The starting design is an antibody Fv modelled against a largely helical patch of a Fur-family transcriptional regulator from Desulfovibrio vulgaris.

Target: MNAREQLDAHGVEATPRRLAVLEGLAAFPHAPTAPELLEEVRKTVHLDKVTLYRTLDLLVEAGIVGRHPGGDGLLRYCLVHEETRPFHAHFYCTRCRRMSCLPATSTIPPRPEGLAEGMTAERVEVRFDGICNHCGDAPSSGSDSQSGSTTPARRPDTHGAPRP

Starting Fv: VH: QVQLQQPGAELVKPGASVKLSCKASGYNLTISFMHWVKQRPGRGLEWIGRIFPGRGSTAYNEKFKSKATLTVDKPSSTAYMALSSLTSADSAVYYCARVNVGDADEFFYWGQGTTLTVSS VL: QAVVTQESALTTSPGETVTLTCRSSTGAVANRYVANWVQEKPDHLFTGLIGGTNHREPGVPARFSGSLIGDKAALTITGGQTEDEAIYFCALSHSFRLVFGGGTKLTVL

Here is the predicted structure of the unmutated complex.
Amino acid sequence: MNAREQLDAHGVEATPRRLAVLEGLAAFPHAPTAPELLEEVRKTVHLDKVTLYRTLDLLVEAGIVGRHPGGDGLLRYCLVHEETRPFHAHFYCTRCRRMSCLPATSTIPPRPEGLAEGMTAERVEVRFDGICNHCGDAPSSGSDSQSGSTTPARRPDTHGAPRP
Amino acid sequence: QVQLQQPGAELVKPGASVKLSCKASGYNLTISFMHWVKQRPGRGLEWIGRIFPGRGSTAYNEKFKSKATLTVDKPSSTAYMALSSLTSADSAVYYCARVNVGDADEFFYWGQGTTLTVSS
Amino acid sequence: QAVVTQESALTTSPGETVTLTCRSSTGAVANRYVANWVQEKPDHLFTGLIGGTNHREPGVPARFSGSLIGDKAALTITGGQTEDEAIYFCALSHSFRLVFGGGTKLTVL
Repeated sequence: MNAREQLDAHGVEATPRRLAVLEGLAAFPHAPTAPELLEEVRKTVHLDKVTLYRTLDLLVEAGIVGRHPGGDGLLRYCLVHEETRPFHAHFYCTRCRRMSCLPATSTIPPRPEGLAEGMTAERVEVRFDGICNHCGDAPSSGSDSQSGSTTPARRPDTHGAPRP
Repeated sequence: QVQLQQPGAELVKPGASVKLSCKASGYNLTISFMHWVKQRPGRGLEWIGRIFPGRGSTAYNEKFKSKATLTVDKPSSTAYMALSSLTSADSAVYYCARVNVGDADEFFYWGQGTTLTVSS
Repeated sequence: QAVVTQESALTTSPGETVTLTCRSSTGAVANRYVANWVQEKPDHLFTGLIGGTNHREPGVPARFSGSLIGDKAALTITGGQTEDEAIYFCALSHSFRLVFGGGTKLTVL
């Protein structure tokens, strides 16, 4: 479904800026941040930062775009379309900071057992934080096999466990 | 042509709840934002929250998050604000205001307001 | 959160130009907000004047204009008239959330 069809399906008027934002989102293989998207959209239309955020806010309210914090707290944006319904999770790479939309499933995550009586869950989000396949294939930088020995350097930080 | 109809007054007792209405005509309710605003004498205007009727998504001023609930009935083109656990501090005039959002403009259309009196 | 500040009162005369301002405690208006201006006349009659910072609403007289001046939003009435005596509220919009200023009472003598 192209950008105009997405806008029409949600009752949003198709303006050049709204089309450029949706087409810009589709150009990324991952969920971009607003600055990344602004740079892409500016290749085709004049758009200032305030107007971009207002356009994104409208598209999120209309249900056309998803807005999700990554593990760094910065917001990322993705298209909501048939391949992401009824539910999909996100993967945030702690090394490269990219966030990807995982393939949708036909099953919504089960209701958690801890919801108190009278609580109504209106939305579920799932994000996995970890190391993406690209960063996992990269050569090890600290090299190596030094399994914590670094010397007894005890502290940087993760003494723990799979360390945290 | 855009009109927002609100009842002129509501009288309720402390501790009760009330549901204030805002009936829209002259535009498609589902494609604009509906805001709710409180006015008390000498205290200016306070934004309570807003709803996007198409999906029913809402945002609230934190001050009102436990006080107000915004809903919409699409068939009747009517937006509602429910206020709970009323006290005398809730006595005020309450407005609905529609906002059309273009690429660069935001145009506001105001209702006439409902005067809510919370009295024992 | 943000505090939006306006002059509490201004006085002008018919034919004069007057500028009302609107400032945010969280920084320059131009960096974060869309500014909107609303007129309140007696009996709680609210009329939108300016939306999107500088766009005059339909039917609003051309003497009303919106702009940014330094860190502030501004409403300018060029050649004010006696019927312009009213209270003027600024509403700063971010992510379709609003914060109102305290309003400026404009007296036209």

Numbering is sequential along each chain; antibody residues carry VH or VL, and unprefixed residues are the target's. All structures and binding changes here are computed predictions rather than experimental observations.

VH F33, R50, F52, R55 and S57 gather around E61, with VH R50 supplying a salt bridge and the phenylalanines reaching L58 and A62. In CDR-H3, VH D103 meets T15, R17 and R18. VL F96 lies across R54, D57 and L58. Each mutant is built on and compared with the incumbent, the best design so far.

## Mutant 1: VH R50K/VL F96I

Introducing VH R50K/VL F96I sharply lowers predicted affinity. The model cannot place this mutant reliably, so its contacts are unknown. Lysine keeps the charge facing E61 but lacks arginine's forked hydrogen-bonding group, while isoleucine offers less surface than the ring covering R54, D57 and L58. Either could be responsible.

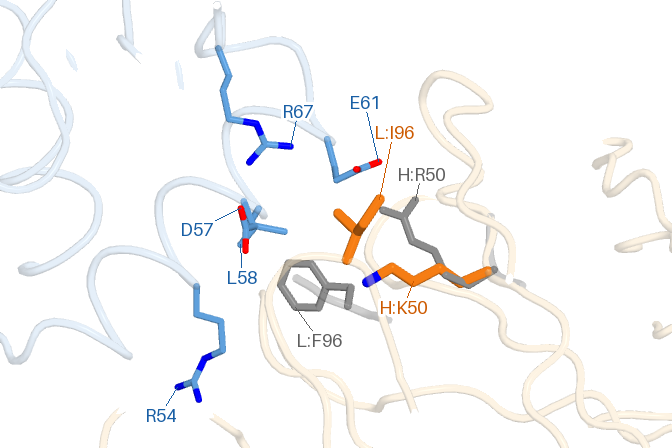
VH R50K/VL F96I overlaid on the earlier pose near R54, D57, L58 and E61, with old side chains gray, new ones orange and target residues blue. The close-ups each come from a single predicted structure, whose polar contacts are dashed; some don't hold up in repeat predictions, and the text doesn't count them.

## Mutant 2: VH I31L/VL F96D

Modelling suggests that with VH I31L/VL F96D the Fv loses much of its affinity. Again no dependable pose emerges. VH I31 only grazes G11, so I suspect the VL change, which would replace an aromatic contact with a carboxylate beside acidic D57 and hydrophobic L58.

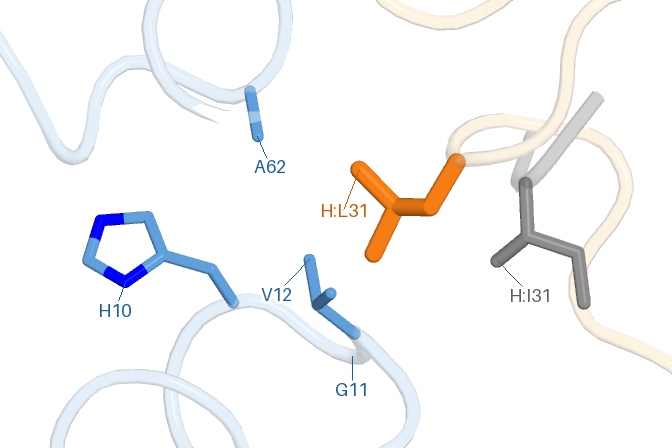
VH I31L beside H10, G11, V12 and A62.

## Mutant 3: VH G54L

The VH G54L variant gains substantially in predicted affinity and becomes the incumbent. Glycine makes no stable contact, whereas leucine brushes H10, G11 and V12. Elsewhere, VH I31 settles against L58, and CDR-H3 gains hydrogen bonds to R17 and R18 while losing one to R54; VH R55 leaves G63. Leucine's own contact is light, so the benefit may come from reseating the loops.

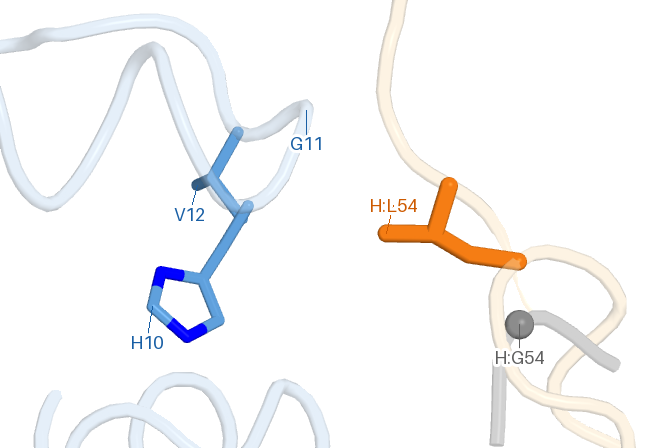
VH G54L beside H10, G11 and V12.

## Mutant 4: VH F33I/R55L

Introducing VH F33I/R55L greatly reduces predicted affinity, leaving the pose uncertain. In the incumbent, VH F33 rests on L58 and E61, while VH R55 hydrogen-bonds to the E61 backbone and touches A62. Leucine's side chain cannot donate that bond, and isoleucine has less reach than the ring, so both changes plausibly loosen the same patch.

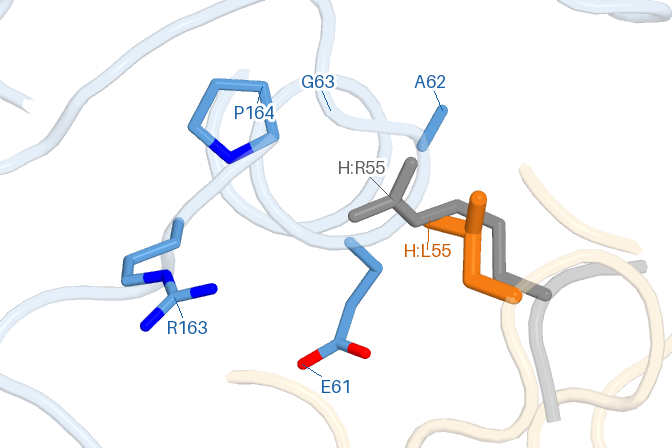
VH R55L overlaid on the earlier pose near E61, A62 and G63.

## Mutant 5: VH L29S/VL N31D

Modelling suggests that with VH L29S/VL N31D the Fv gains affinity, and this mutant takes over. VL N31 merely skims K49 and V50, but aspartate forms a salt bridge with K49. VH S29 comes lightly against E13, where leucine had no lasting contact. The charge pair is an attractive explanation, although neither change is tested alone.

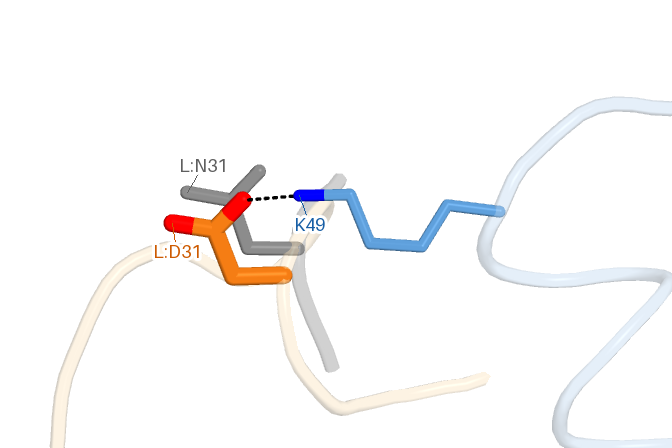
VL N31D beside K49.

## Mutant 6: VH R55N/D103Y

The VH R55N/D103Y variant loses heavily in predicted affinity and has no trustworthy pose. In the incumbent, VH D103 hydrogen-bonds to T15 and the R17 backbone and forms a salt bridge with R17. A bulky, neutral tyrosine seems poorly suited to that basic site. Shortening VH R55, which lies against A62, may add to the loss.

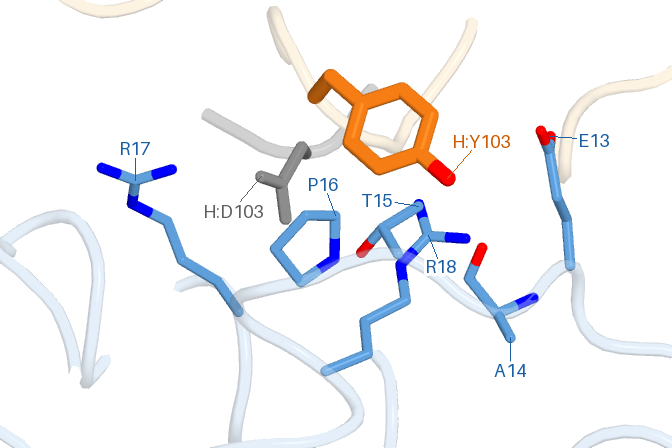
VH D103Y overlaid on the earlier pose near T15, R17 and R18.

## Mutant 7: VH L54F/VL Y33F

Introducing VH L54F/VL Y33F lowers predicted affinity steeply. Phenylalanine sits more firmly on H10 and G11 than leucine does, and VL position 33 still just reaches V50. However, R54 loses its salt bridge to VH E106, hydrogen bond to VL S93 and contact with VL F96, bonding to the CDR-H3 backbone instead. That exchange may be the cost, whichever change drives it.

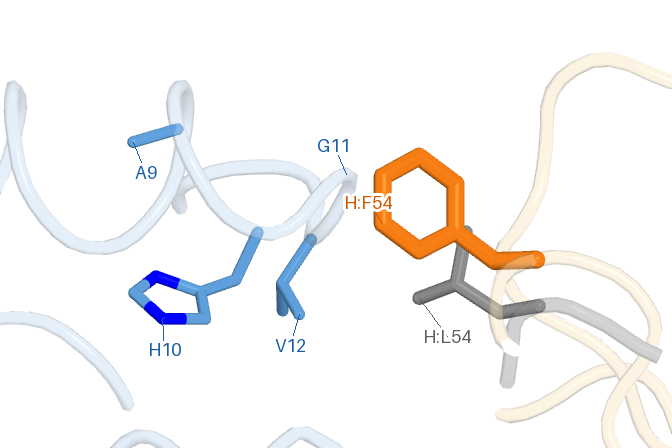
VH L54F beside H10, G11 and V12.

## Mutant 8: VH R50V

Modelling suggests that with VH R50V alone the Fv suffers a large loss of affinity. Valine is short and uncharged, and the salt bridge to E61 disappears. VH F33 also leaves E61, and VL S95 loses a hydrogen bond to D57. A new contact between VH L54 and A62 apparently cannot compensate. The arginine probably both balances E61's charge and steadies neighbouring contacts.

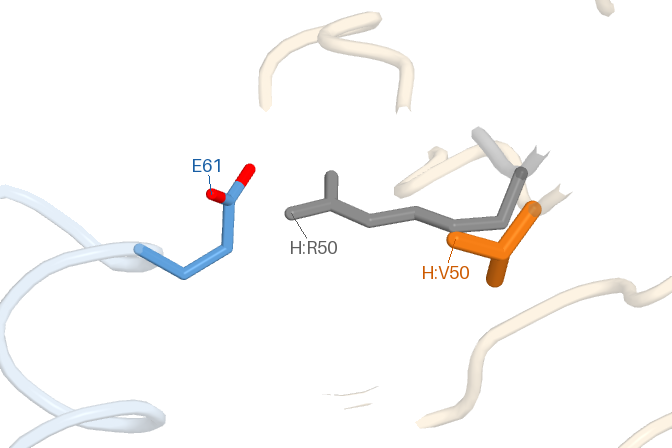
VH R50V beside E61.

## Mutant 9: VH F33I

The VH F33I variant loses predicted affinity, though less severely. Isoleucine holds neither L58 nor E61, and the VL D31 bridge to K49 goes too, while VH V101 moves onto L58 and VH R55 onto G63. Hydrophobicity alone seems insufficient here; the position appears to need a ring's reach.

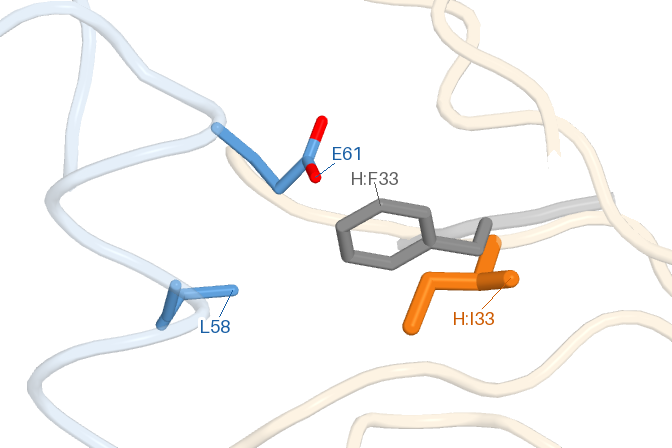
VH F33I beside L58 and E61.

## Mutant 10: VH F52V/VL V34E

Introducing VH F52V/VL V34E cuts predicted affinity sharply. VH V52 retains E61 but no longer covers A62. VL E34 lies against R54, as valine did, without forming the salt bridge one might expect. The VL D31–K49 and VL S93–R54 interactions also vanish, despite new contacts elsewhere. Both the smaller side chain and the added charge are suspects.

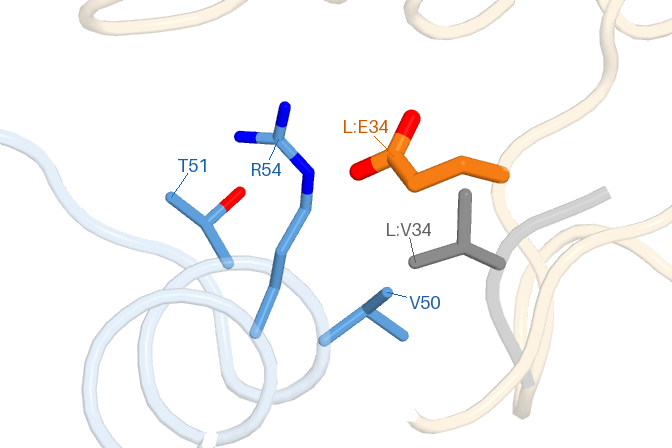
VL V34E beside V50, T51 and R54.

## Mutant 11: VH F52S/VL Y33F

Modelling suggests that with VH F52S/VL Y33F the Fv binds far more weakly. Serine likewise keeps E61 and gives up A62, while the faint VL contact with V50 persists. Lost aromatic coverage is the simpler reading, but VL Y33F also appears in mutant 7 and cannot be cleared.

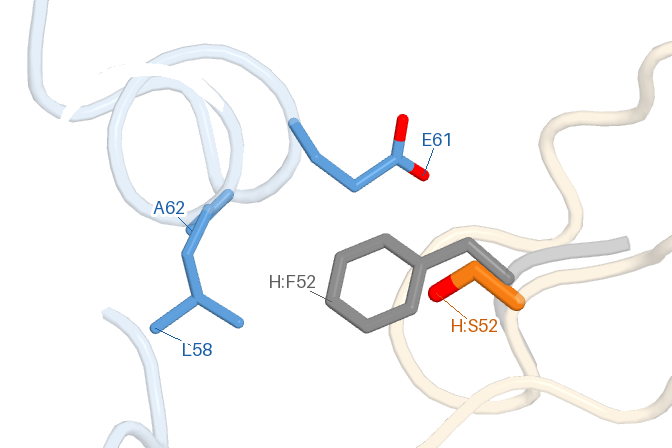
VH F52S beside L58, E61 and A62.

## Mutant 12: VH F52P/R55N

The VH F52P/R55N variant shows a large drop in predicted affinity. Proline scarcely reaches E61, neither new residue holds A62, and VH S57 loses its hydrogen bond to E61. CDR-H2 seems to release the helix, and new VL contacts with V50 and R67 do not make up for it.

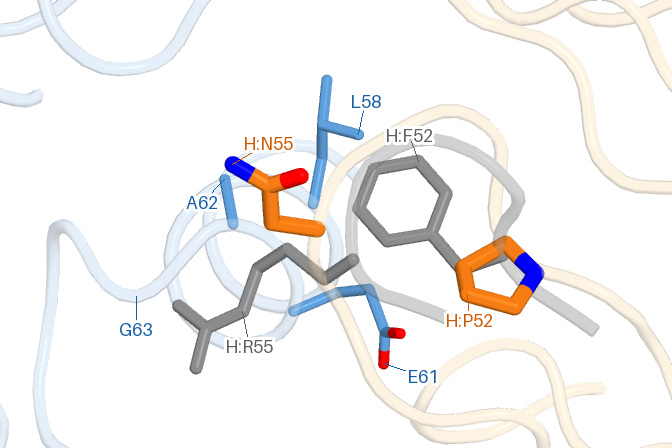
VH F52P/R55N beside L58, E61, A62 and G63.

## Mutant 13: VH F33Y/VL H94D

Introducing VH F33Y/VL H94D raises predicted affinity, giving a new incumbent. Tyrosine preserves the ring's contacts with L58 and E61 and adds a hydrogen bond to E61. VH F52 now reaches L58, and VH S57 nestles against E61. Where VL H94 grazed R54 and D57, aspartate puts a like charge near D57; the VL D31–K49 bridge and VL S95–D57 bond are lost. Tyrosine is therefore the likelier source of the gain.

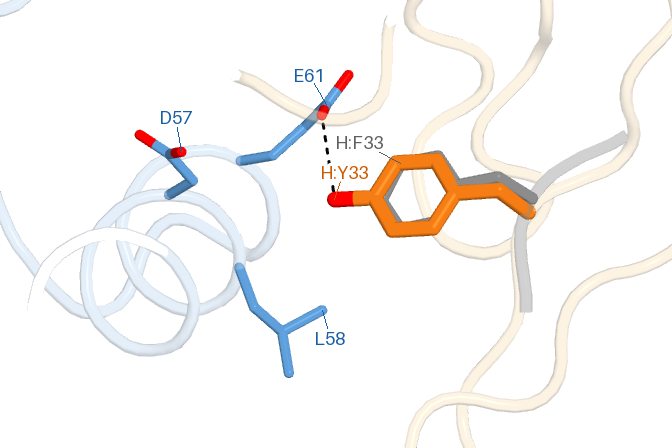
VH F33Y beside D57, L58 and E61.

## Mutant 14: VL R32Y/D94H

Modelling suggests that with VL R32Y/D94H the Fv retains about the same affinity, so the incumbent stays. VL Y32 skims V50 much as arginine does. Restoring histidine removes the like-charge pairing with D57, and VL S95 hydrogen-bonds to D57 again. The contacts do not explain why this brings no gain, though it fits VL D94 being dispensable.

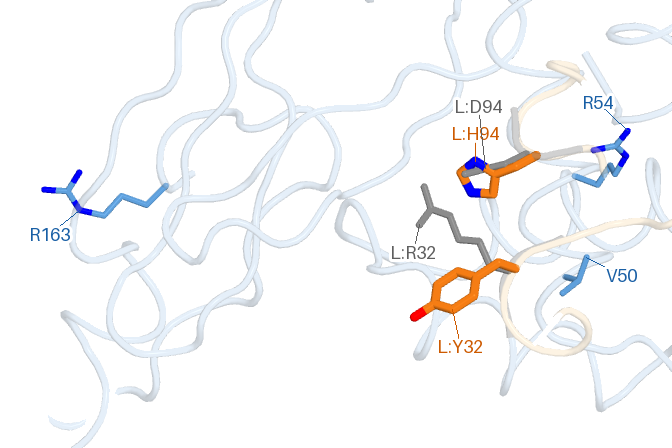
VL R32Y/D94H near V50 and R54.

## What this target wants

The best design is mutant 13, carrying VH L29S/F33Y/G54L and VL N31D/H94D. Its interface is confidently modelled, and its predicted affinity is far above the starting design's.

Final Fv: VH: QVQLQQPGAELVKPGASVKLSCKASGYNSTISYMHWVKQRPGRGLEWIGRIFPLRGSTAYNEKFKSKATLTVDKPSSTAYMALSSLTSADSAVYYCARVNVGDADEFFYWGQGTTLTVSS VL: QAVVTQESALTTSPGETVTLTCRSSTGAVADRYVANWVQEKPDHLFTGLIGGTNHREPGVPARFSGSLIGDKAALTITGGQTEDEAIYFCALSDSFRLVFGGGTKLTVL

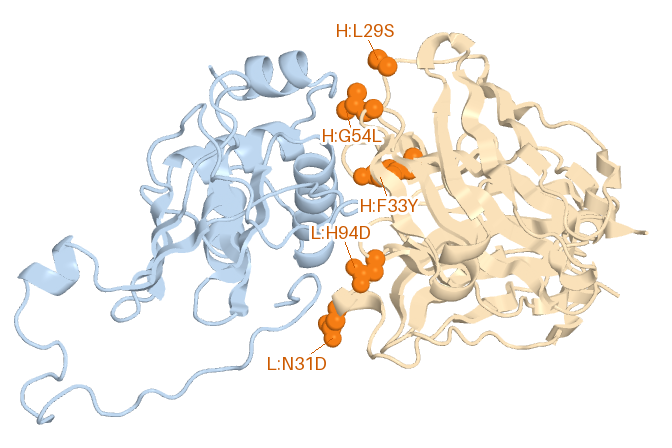
The final complex, with the target pale blue, the Fv pale orange and side chains differing from the start as orange spheres.

The predictions favor surrounding L58, E61 and A62 with aromatic surface and hydrogen-bond donors: arginine at VH 50 for the salt bridge, a ring at VH 33, probably best as tyrosine, and VH F52, R55 and S57 alongside. They also favor leucine over glycine at VH 54, beside H10 to V12.

The target's arginines take acidic partners, VH D103 for R17 and VH E106 for R54, with CDR-H3 backbone bonds to R18 and VL F96 covering R54, D57 and L58. The VL D31 bridge to K49 is absent from the final model and looks optional.

The clearest things to avoid are short aliphatic replacements at VH 33 and 50. Shrinking VH F52 or R55, or replacing VH D103 or VL F96, is also disfavored, although that evidence comes only from paired changes. Finally, a closer local contact is no guarantee of better predicted binding when the network around R54 is lost.